A tyrosine sits in a loop near the start of the target chain, its ring next to an aspartate and a lysine from an 87-residue minibinder. The target is NAD(P)H dehydrogenase (quinone) from Rhizobium rhizogenes. Nothing here is measured in a lab: a model predicts the structures and judges each change by its interface.

Target sequence: MAKVLVLYYSAYGHIEKMAYAVAEGAKSAGAEVTVKRVPELVPEEVAKASYFKLDQEAPIATPDELAEYDAIIVGAGTRFGTVASQMRNFWDQTGGLWFSGKLVGKVGSVFTSSATQHGGQESTILGFIPTLLHHGMAVVGLPYAFAGQMGTEEVKGGSPYGASTITNGDGSRQPSEIELEAAKYQGAHVAKIAAKLVA

Starting binder: MTAEETKEYAYLAVLDKVEYGLVDEEFEEEVEEAVEAEIDRYREEGIEDDEDLPSDAVMAIVRAALDVVAARLGMTPEELKLAGAGN

Here is the predicted structure of the unmutated complex.
């Protein structure tokens, strides 16, 4: 049985919804699934005034606990074509894990969000993958075997590099059914691969 | 935090609610003016620029910026609360 961590940062809840869909997919594939978020960096009064979603159920992860899992699926929103600083900061604290080789051979995967269709979804995922590779992880994306990402009937997130959701320029759009199904597929795919590697 | 630090957070809060491509020069000026006006209210109460603001002042300054966003988007505060461009 593979142990899978879904590790995310979400300011307003879009990535949170995607993270639970990823977790559902991994669980459906027989994994032991944990969902955790990274620490907030914005001061509490600013976060409150900015309408951050403060009531998220997922507990805060520590960097050291990453070594406990067979797979880590990382989710964060896009900031200027890269992951949100909260997620970058968390991984900046993994030097001890790197020095000790604690993540070598584990499965890594990434999902994200952006405001617009071309707002940096792919660059954010691709830009984070080197961090996982520097840790010696086996990186897994979202296969085109997921038929839902093949259509062009509507604007939607998704890529072979990982699932994503588009939130609109004013942030009003919630993850669509297709985007949530892509997240579930990615979670299940990661879980199946991790189970083979630990067998 | 100081007034300058709070101002930077206010601008970032705006970017979290509105994709940069929806911000025009007039909108940007309105946000800046609202933020500076709120900071000036605390200067008039005797808080110097290098002093830490109380929590409620920090919140008021950030909210002044977001009220401009809400007005421009035709949103209530509750609707803006649910918005989160890219997040």
């Amino acid at each position: 049985m593979a142990k899978v961590l879904v590790l995310y940062y979400s300011a307003y809840g879009h990535i949170e919804k995607m993270a639970y869909a990823v977790a559902e997919g991994a669980k459906s594939a027989g994994a032991e699934v944990t969902v955790k978020r990274v620490p907030e960096l914005v001061p509490e009064e600013v976060a409150k005034a900015s309408y951050f979603k403060l009531d998220q159920e997922a507990p805060i992860a520590t960097p050291d606990e990453l070594a406990e899992y067979d797979a880590i699926i990382v989710g964060a929103g896009t900031r200027f074509g890269t992951v949100a600083s909260q997620m970058r900061n968390f991984w900046d604290q993994t030097g001890g894990l790197w020095f000790s080789g604690k993540l070598v051979g584990k499965v890594g995967s990434v999902f994200t969000s952006s405001a617009t269709q071309h707002g940096g979804q792919e660059s954010t995922i691709l830009g984070f993958i080197p961090t996982l590779l520097h840790h010696g992880m086996a990186v897994v994306g979202l296969p085109y075997a997921f038929a839902g990402q093949m259509g062009t009937e509507e604007v939607k997130g998704g890529s072979p590099y990982g699932a994503s959701t588009i939130t609109n320029g004013d942030g009003s759009r919630q993850p669509s059914e297709i985007e949530l199904e892509a997240a579930k597929y990615q979670g299940a795919h990661v879980a199946k691969i991790a189970a083979k590697l630990v067998a | 935090m100081t007034a300058e630090e709070t101002k930077e957070y206010a601008y970032l809060a705006v970017l979290d609610k509105v994709e940069y491509g929806l911000v025009d020069e007039e909108f940007e000026e309105e946000v800046e003016e609202a933020v500076e006006a709120e900071i000036d209210r605390y200067r008039e109460e005797g808080i110097e620029d290098d002093e830490d603001l109380p929590s409620d002042a920090v919140m008021a300054i950030v909210r002044a910026a977001l009220d401009v966003v809400a007005a421009r988007l035709g949103m209530t505060p509750e609707e803006l609360k649910l918005a989160g461009a890219g997040n």

That tyrosine is the target's Y12, and its binder partners are D16 and K17 on helix 1. The binder's helix 3 lies along the target's E45 to Y51, helix 4 also touches Y51, and the tail reaches the target's S10 to H14. Each round alters the parent, meaning the best design so far.

Round 1 tries K81M on helix 4, and predicted affinity is about the same. Methionine rests against the target's Y51 as lysine does, plausibly because both offer the ring a long, flexible chain. The parent keeps its lysine.

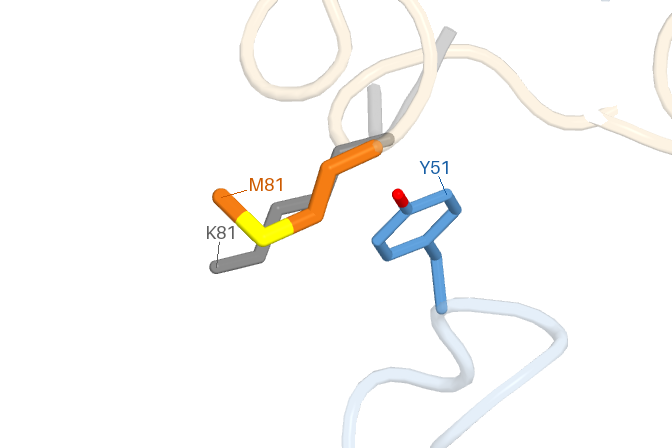
K81M beside the target's Y51, with the old side chain in gray, the new one in orange and the target in blue. These views use one predicted model apiece and draw its polar contacts as dashes; the discussion ignores those that don't recur across predictions.

In round 2, M59E on helix 3 is expected to hurt. Methionine lies across the target's E45, K48 and A49, whereas glutamate touches only A49. The substitution gives up packing and puts a negative charge near the acidic E45, either of which could explain the drop. M59 stays.

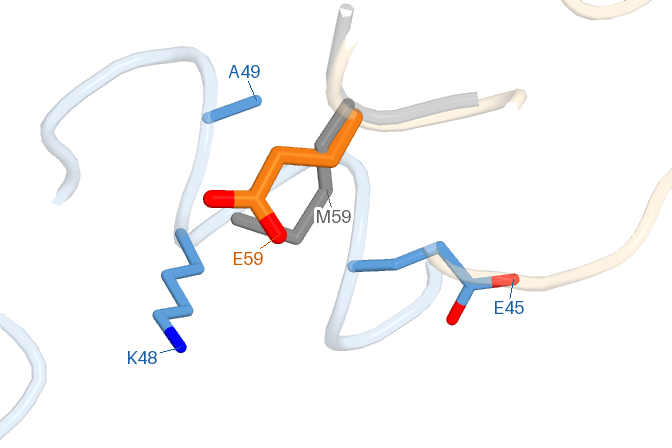
M59E with the target's E45, K48 and A49.

Round 3 makes L66M, further along helix 3, and the design ranks better. Both side chains contact the target's S50 and Y51, but the binder's neighboring V62 now also reaches the target's V46 and S50. Unbranched methionine may let the helices settle together, although some tail hydrogen bonds are lost. This design becomes the parent.

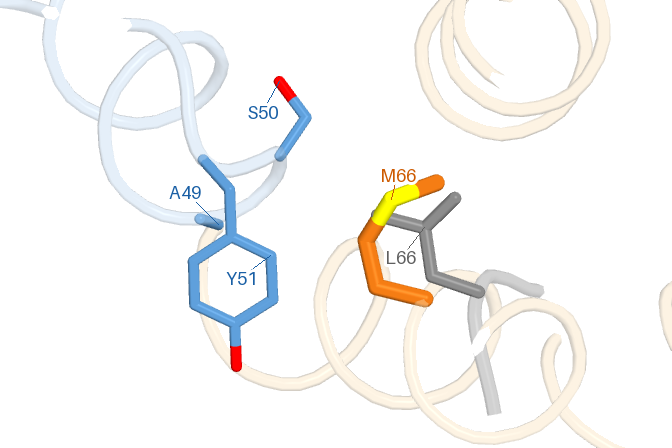
L66M with the target's A49, S50 and Y51.

Round 4 repeats K81M on the new parent, where it is computed to be unfavorable. Contact with the target's Y51 survives, so the local packing offers no explanation. Elsewhere, the binder's V62 parts from the target's V46, and its E19 from the target's A115. The substitution is dropped, having fared differently in two very similar backgrounds.

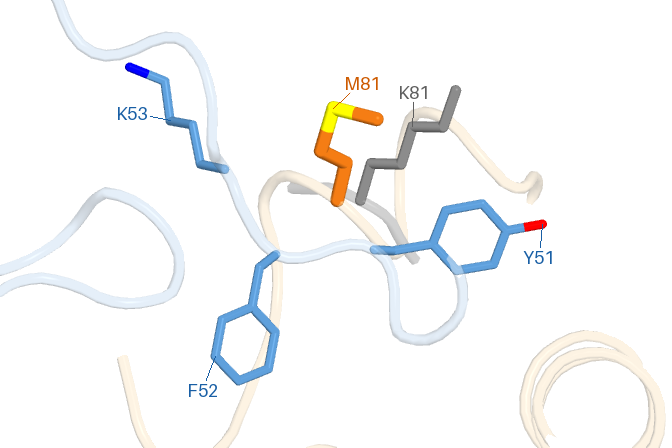
K81M with the target's Y51, F52 and K53.

With G86N in the tail, round 5 gives slightly lower predicted affinity. Asparagine keeps glycine's backbone hydrogen bond to the target's R79 and adds packing against it. Glycine allows backbone shapes that other residues find costly, and that freedom may be worth more here than the added contact. G86 remains.

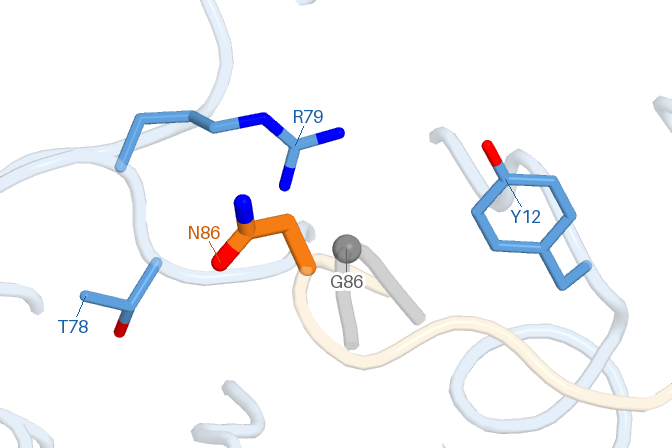
G86N with the target's Y12, T78 and R79.

Round 6 tests L22N in the loop after helix 1, and it ranks about level with the parent. Leucine touches the target's G169, while asparagine finds no lasting partner, which suggests that this contact contributes little. The parent is unchanged.

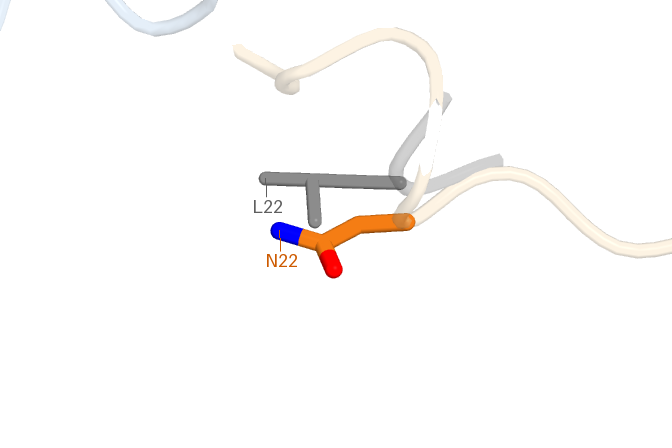
L22N, with the old binder overlaid on the new pose and no target residue near enough to draw.

D16L on helix 1, in round 7, makes the design less likely to bind, by the model. Aspartate hydrogen-bonds to the target's Y12 and forms a salt bridge with its R79. Leucine packs against both, and against the target's F52, but can make neither polar interaction. Hydrophobic contact seems a poor trade for that pairing, and D16 is kept.

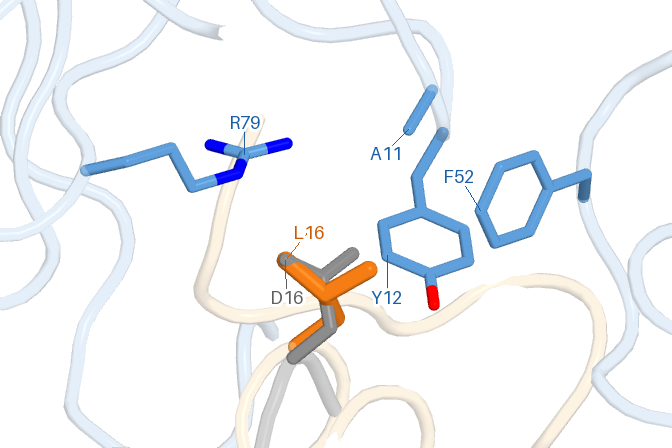
D16L with the target's A11, Y12, F52 and R79.

Round 8 puts A85F in the tail, and it ranks worse. Alanine only grazes the target's A115 and its T167 to G171 loop, while phenylalanine presses against A115 and G169. The binder's E19 loses its own contact with A115, and the bonds at the tail's tip rearrange, so the ring may be crowding its neighbors. Alanine stays.

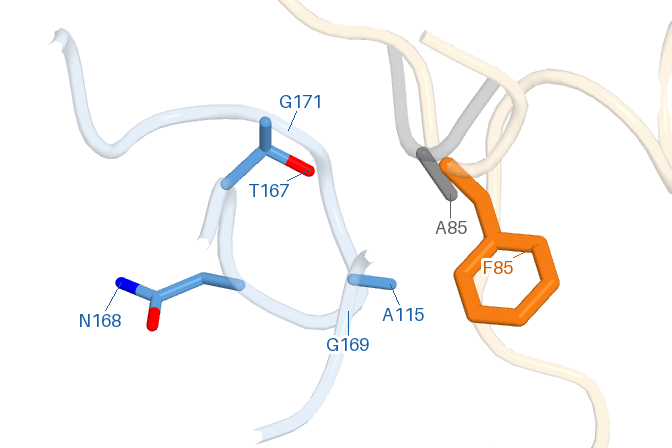
A85F with the target's A115, T167, N168, G169 and G171.

In round 9, N87D at the tip of the tail is expected to help. In the parent, asparagine hydrogen-bonds to the target's S113 and T167. Aspartate instead bonds to the target's S10 and H14 and to the backbone from A11 through I15. Here a loop runs into the start of a helix, an arrangement whose backbone NH groups often cradle an anion. That probably explains the preference for a carboxylate over an amide of nearly the same size. D87 is carried forward.

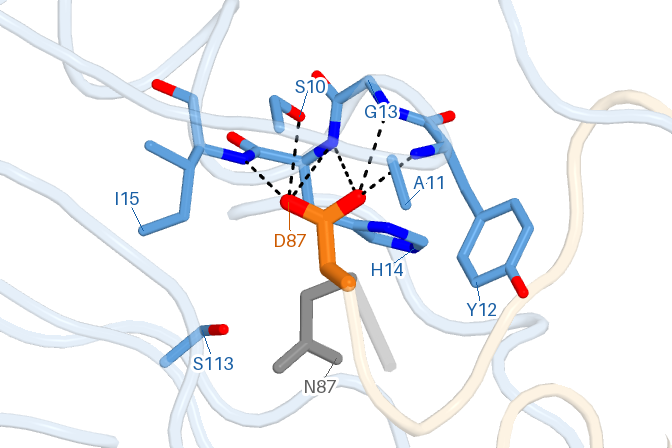
N87D with the target's S10 through I15 and S113.

Predicted affinity is lower with K81G, the substitution in round 10. Lysine lies against the target's Y51, but glycine hardly reaches it, and the binder's D87 also loses its hydrogen bond to the target's H14. Lost packing and a floppier helix 4 are both plausible causes. The parent stands.

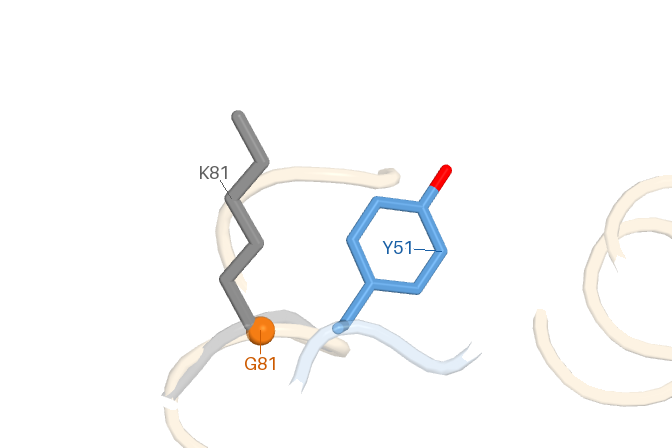
K81G beside the target's Y51.

Round 11 tries A85V, which is computed to be roughly neutral. Alanine's backbone hydrogen bond to the target's T167 gives way to valine packing against the target's A115, G169 and D170, while the binder's G86 picks up a bond to T167. The exchange appears to even out, and the parent keeps A85.

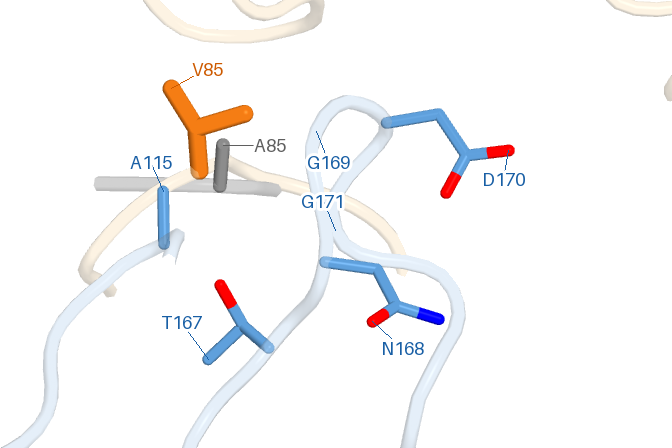
A85V with the target's A115 and T167 through G171.

Round 12 combines E19A, K81M and L82H, and the design ranks slightly better. In the loop after helix 1, A19 keeps the backbone hydrogen bond to the target's G169 but gives up glutamate's contacts with the target's A115 and T116. On helix 4, M81 still meets the target's Y51, while H82 retains a backbone bond to the target's Q174 and adds packing against its K53. Because the substitutions arrive together, this round cannot credit any one of them. All three enter the parent.

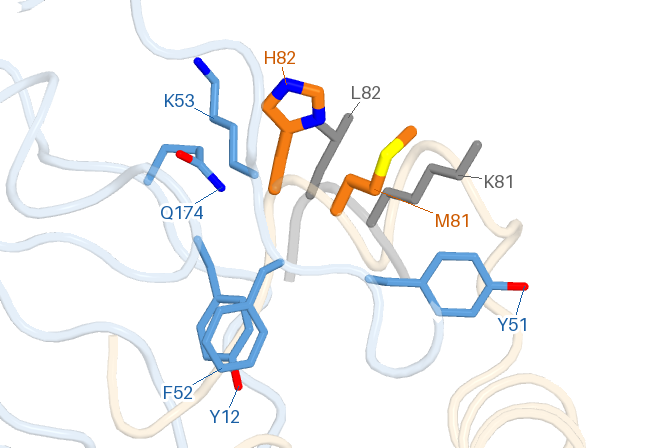
L82H and K81M with the target's Y12, Y51, F52, K53 and Q174.

In round 13, M81A is computed to be strongly unfavorable. Alanine still touches the target's Y51 and gains a backbone hydrogen bond to its Y12, but the binder's D16 loses its hold on the target's Y12 and R79. Taken with the glycine result, this suggests that a long side chain at 81 helps seat the binder so that other contacts can form. M81 is retained.

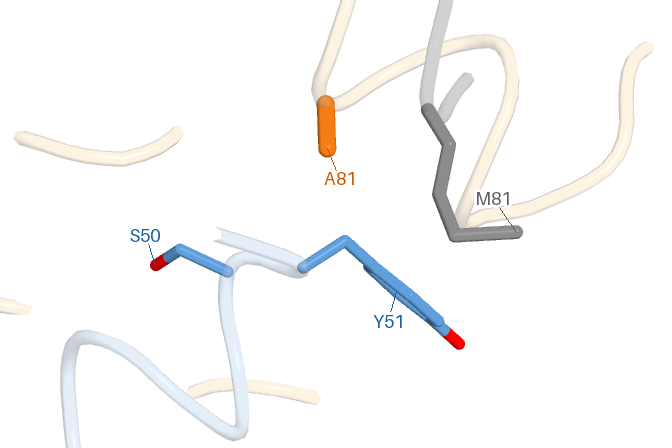
M81A with the target's S50 and Y51, the old binder overlaid on the new pose.

After A19D in round 14, the design is about as likely to bind as the parent, by the model. Aspartate adds contact with the target's A115 and preserves the backbone bond to its G169. Glutamate, alanine and aspartate can all make that bond, which may be why the side chain seems to matter little. A19 stays.

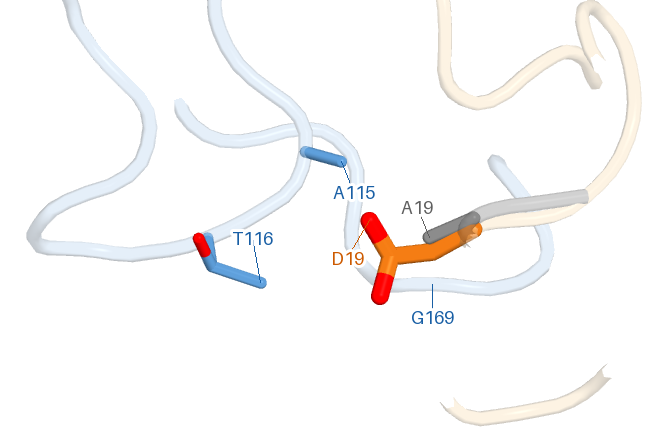
A19D with the target's A115, T116 and G169.

Round 15 makes H82Q, and predicted affinity is lower. Glutamine holds on to the backbone bond with the target's Q174 but loses the packing against its K53. Leucine lacks that contact too, so histidine's flat ring may be the better surface for the lysine's long chain. The parent keeps H82.

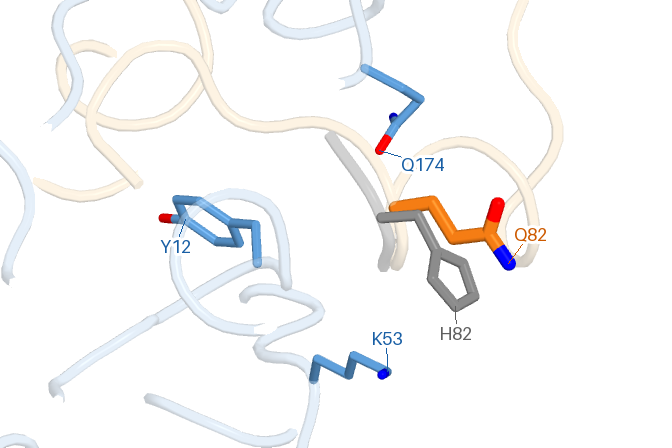
H82Q with the target's Y12, K53 and Q174.

Round 16 brings H82S, A83L and G84R together where helix 4 meets the tail, and the result ranks far worse. Serine loses histidine's contacts with the target's K53 and Q174. Leucine extends alanine's contact with the target's G171 to S172. Arginine, replacing a glycine that only skims the surface, lies against the target's Y12 and Y51 and bonds to the backbone of its D170. The whole binder shifts, perhaps to make room for the added bulk, though the blame cannot be divided among the three. None is kept.

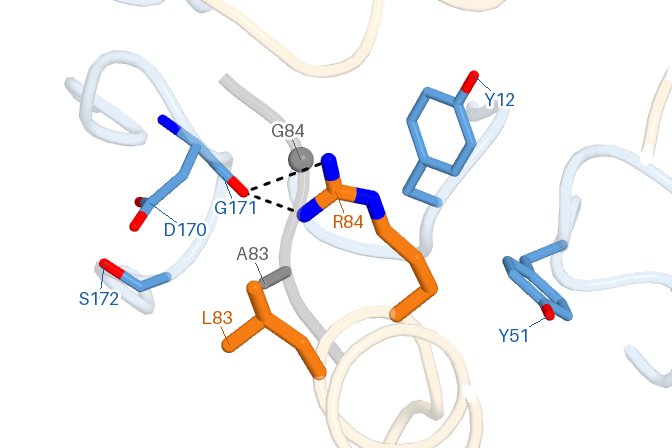
G84R and A83L with the target's Y12, Y51, D170, G171 and S172, the old binder overlaid on the new pose.

The best design overall is the one from round 12. It carries E19A, L66M, K81M, L82H and N87D, ranks far better than the start, and has a confidently predicted interface.

Final binder: MTAEETKEYAYLAVLDKVAYGLVDEEFEEEVEEAVEAEIDRYREEGIEDDEDLPSDAVMAIVRAAMDVVAARLGMTPEELMHAGAGD

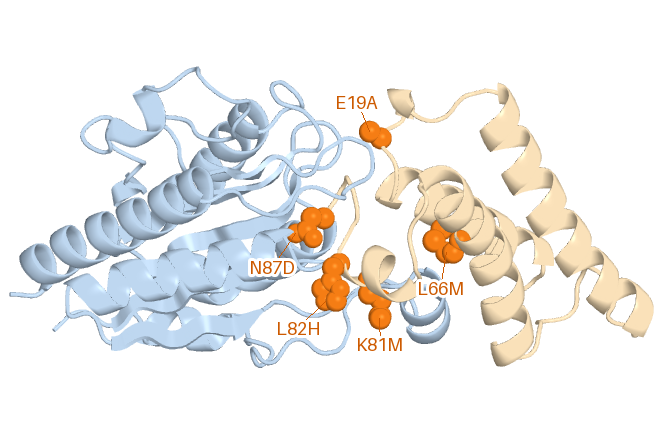
The final complex, with the target in pale blue, the binder in pale orange and the side chains that differ from the start as orange spheres.

For this target, the predictions favor a binder with well-placed aspartates: D87 in the backbone pocket running from the target's S10 to I15, and D16 paired with the target's Y12 and R79. Along the target's E45 to Y51 they favor flexible, nonpolar packing, with methionine preferred to glutamate at binder position 59 and to leucine at 66. On helix 4, they favor a long side chain at 81 against the target's Y51, lysine or methionine depending on the background, and histidine at 82 against the target's K53.

Binder positions 19 and 22 appear more forgiving, with 19 holding the target's G169 largely through its backbone. The tail fares best when it stays slim, with glycine at 86 and alanine or valine at 85. The predictions argue against replacing D16 with a hydrophobic residue, putting an acid at 59, trimming 81 to alanine or glycine, or placing a large ring at 85. More tentatively, they also argue against bulk at 83 and 84, which is tested only alongside the loss of H82.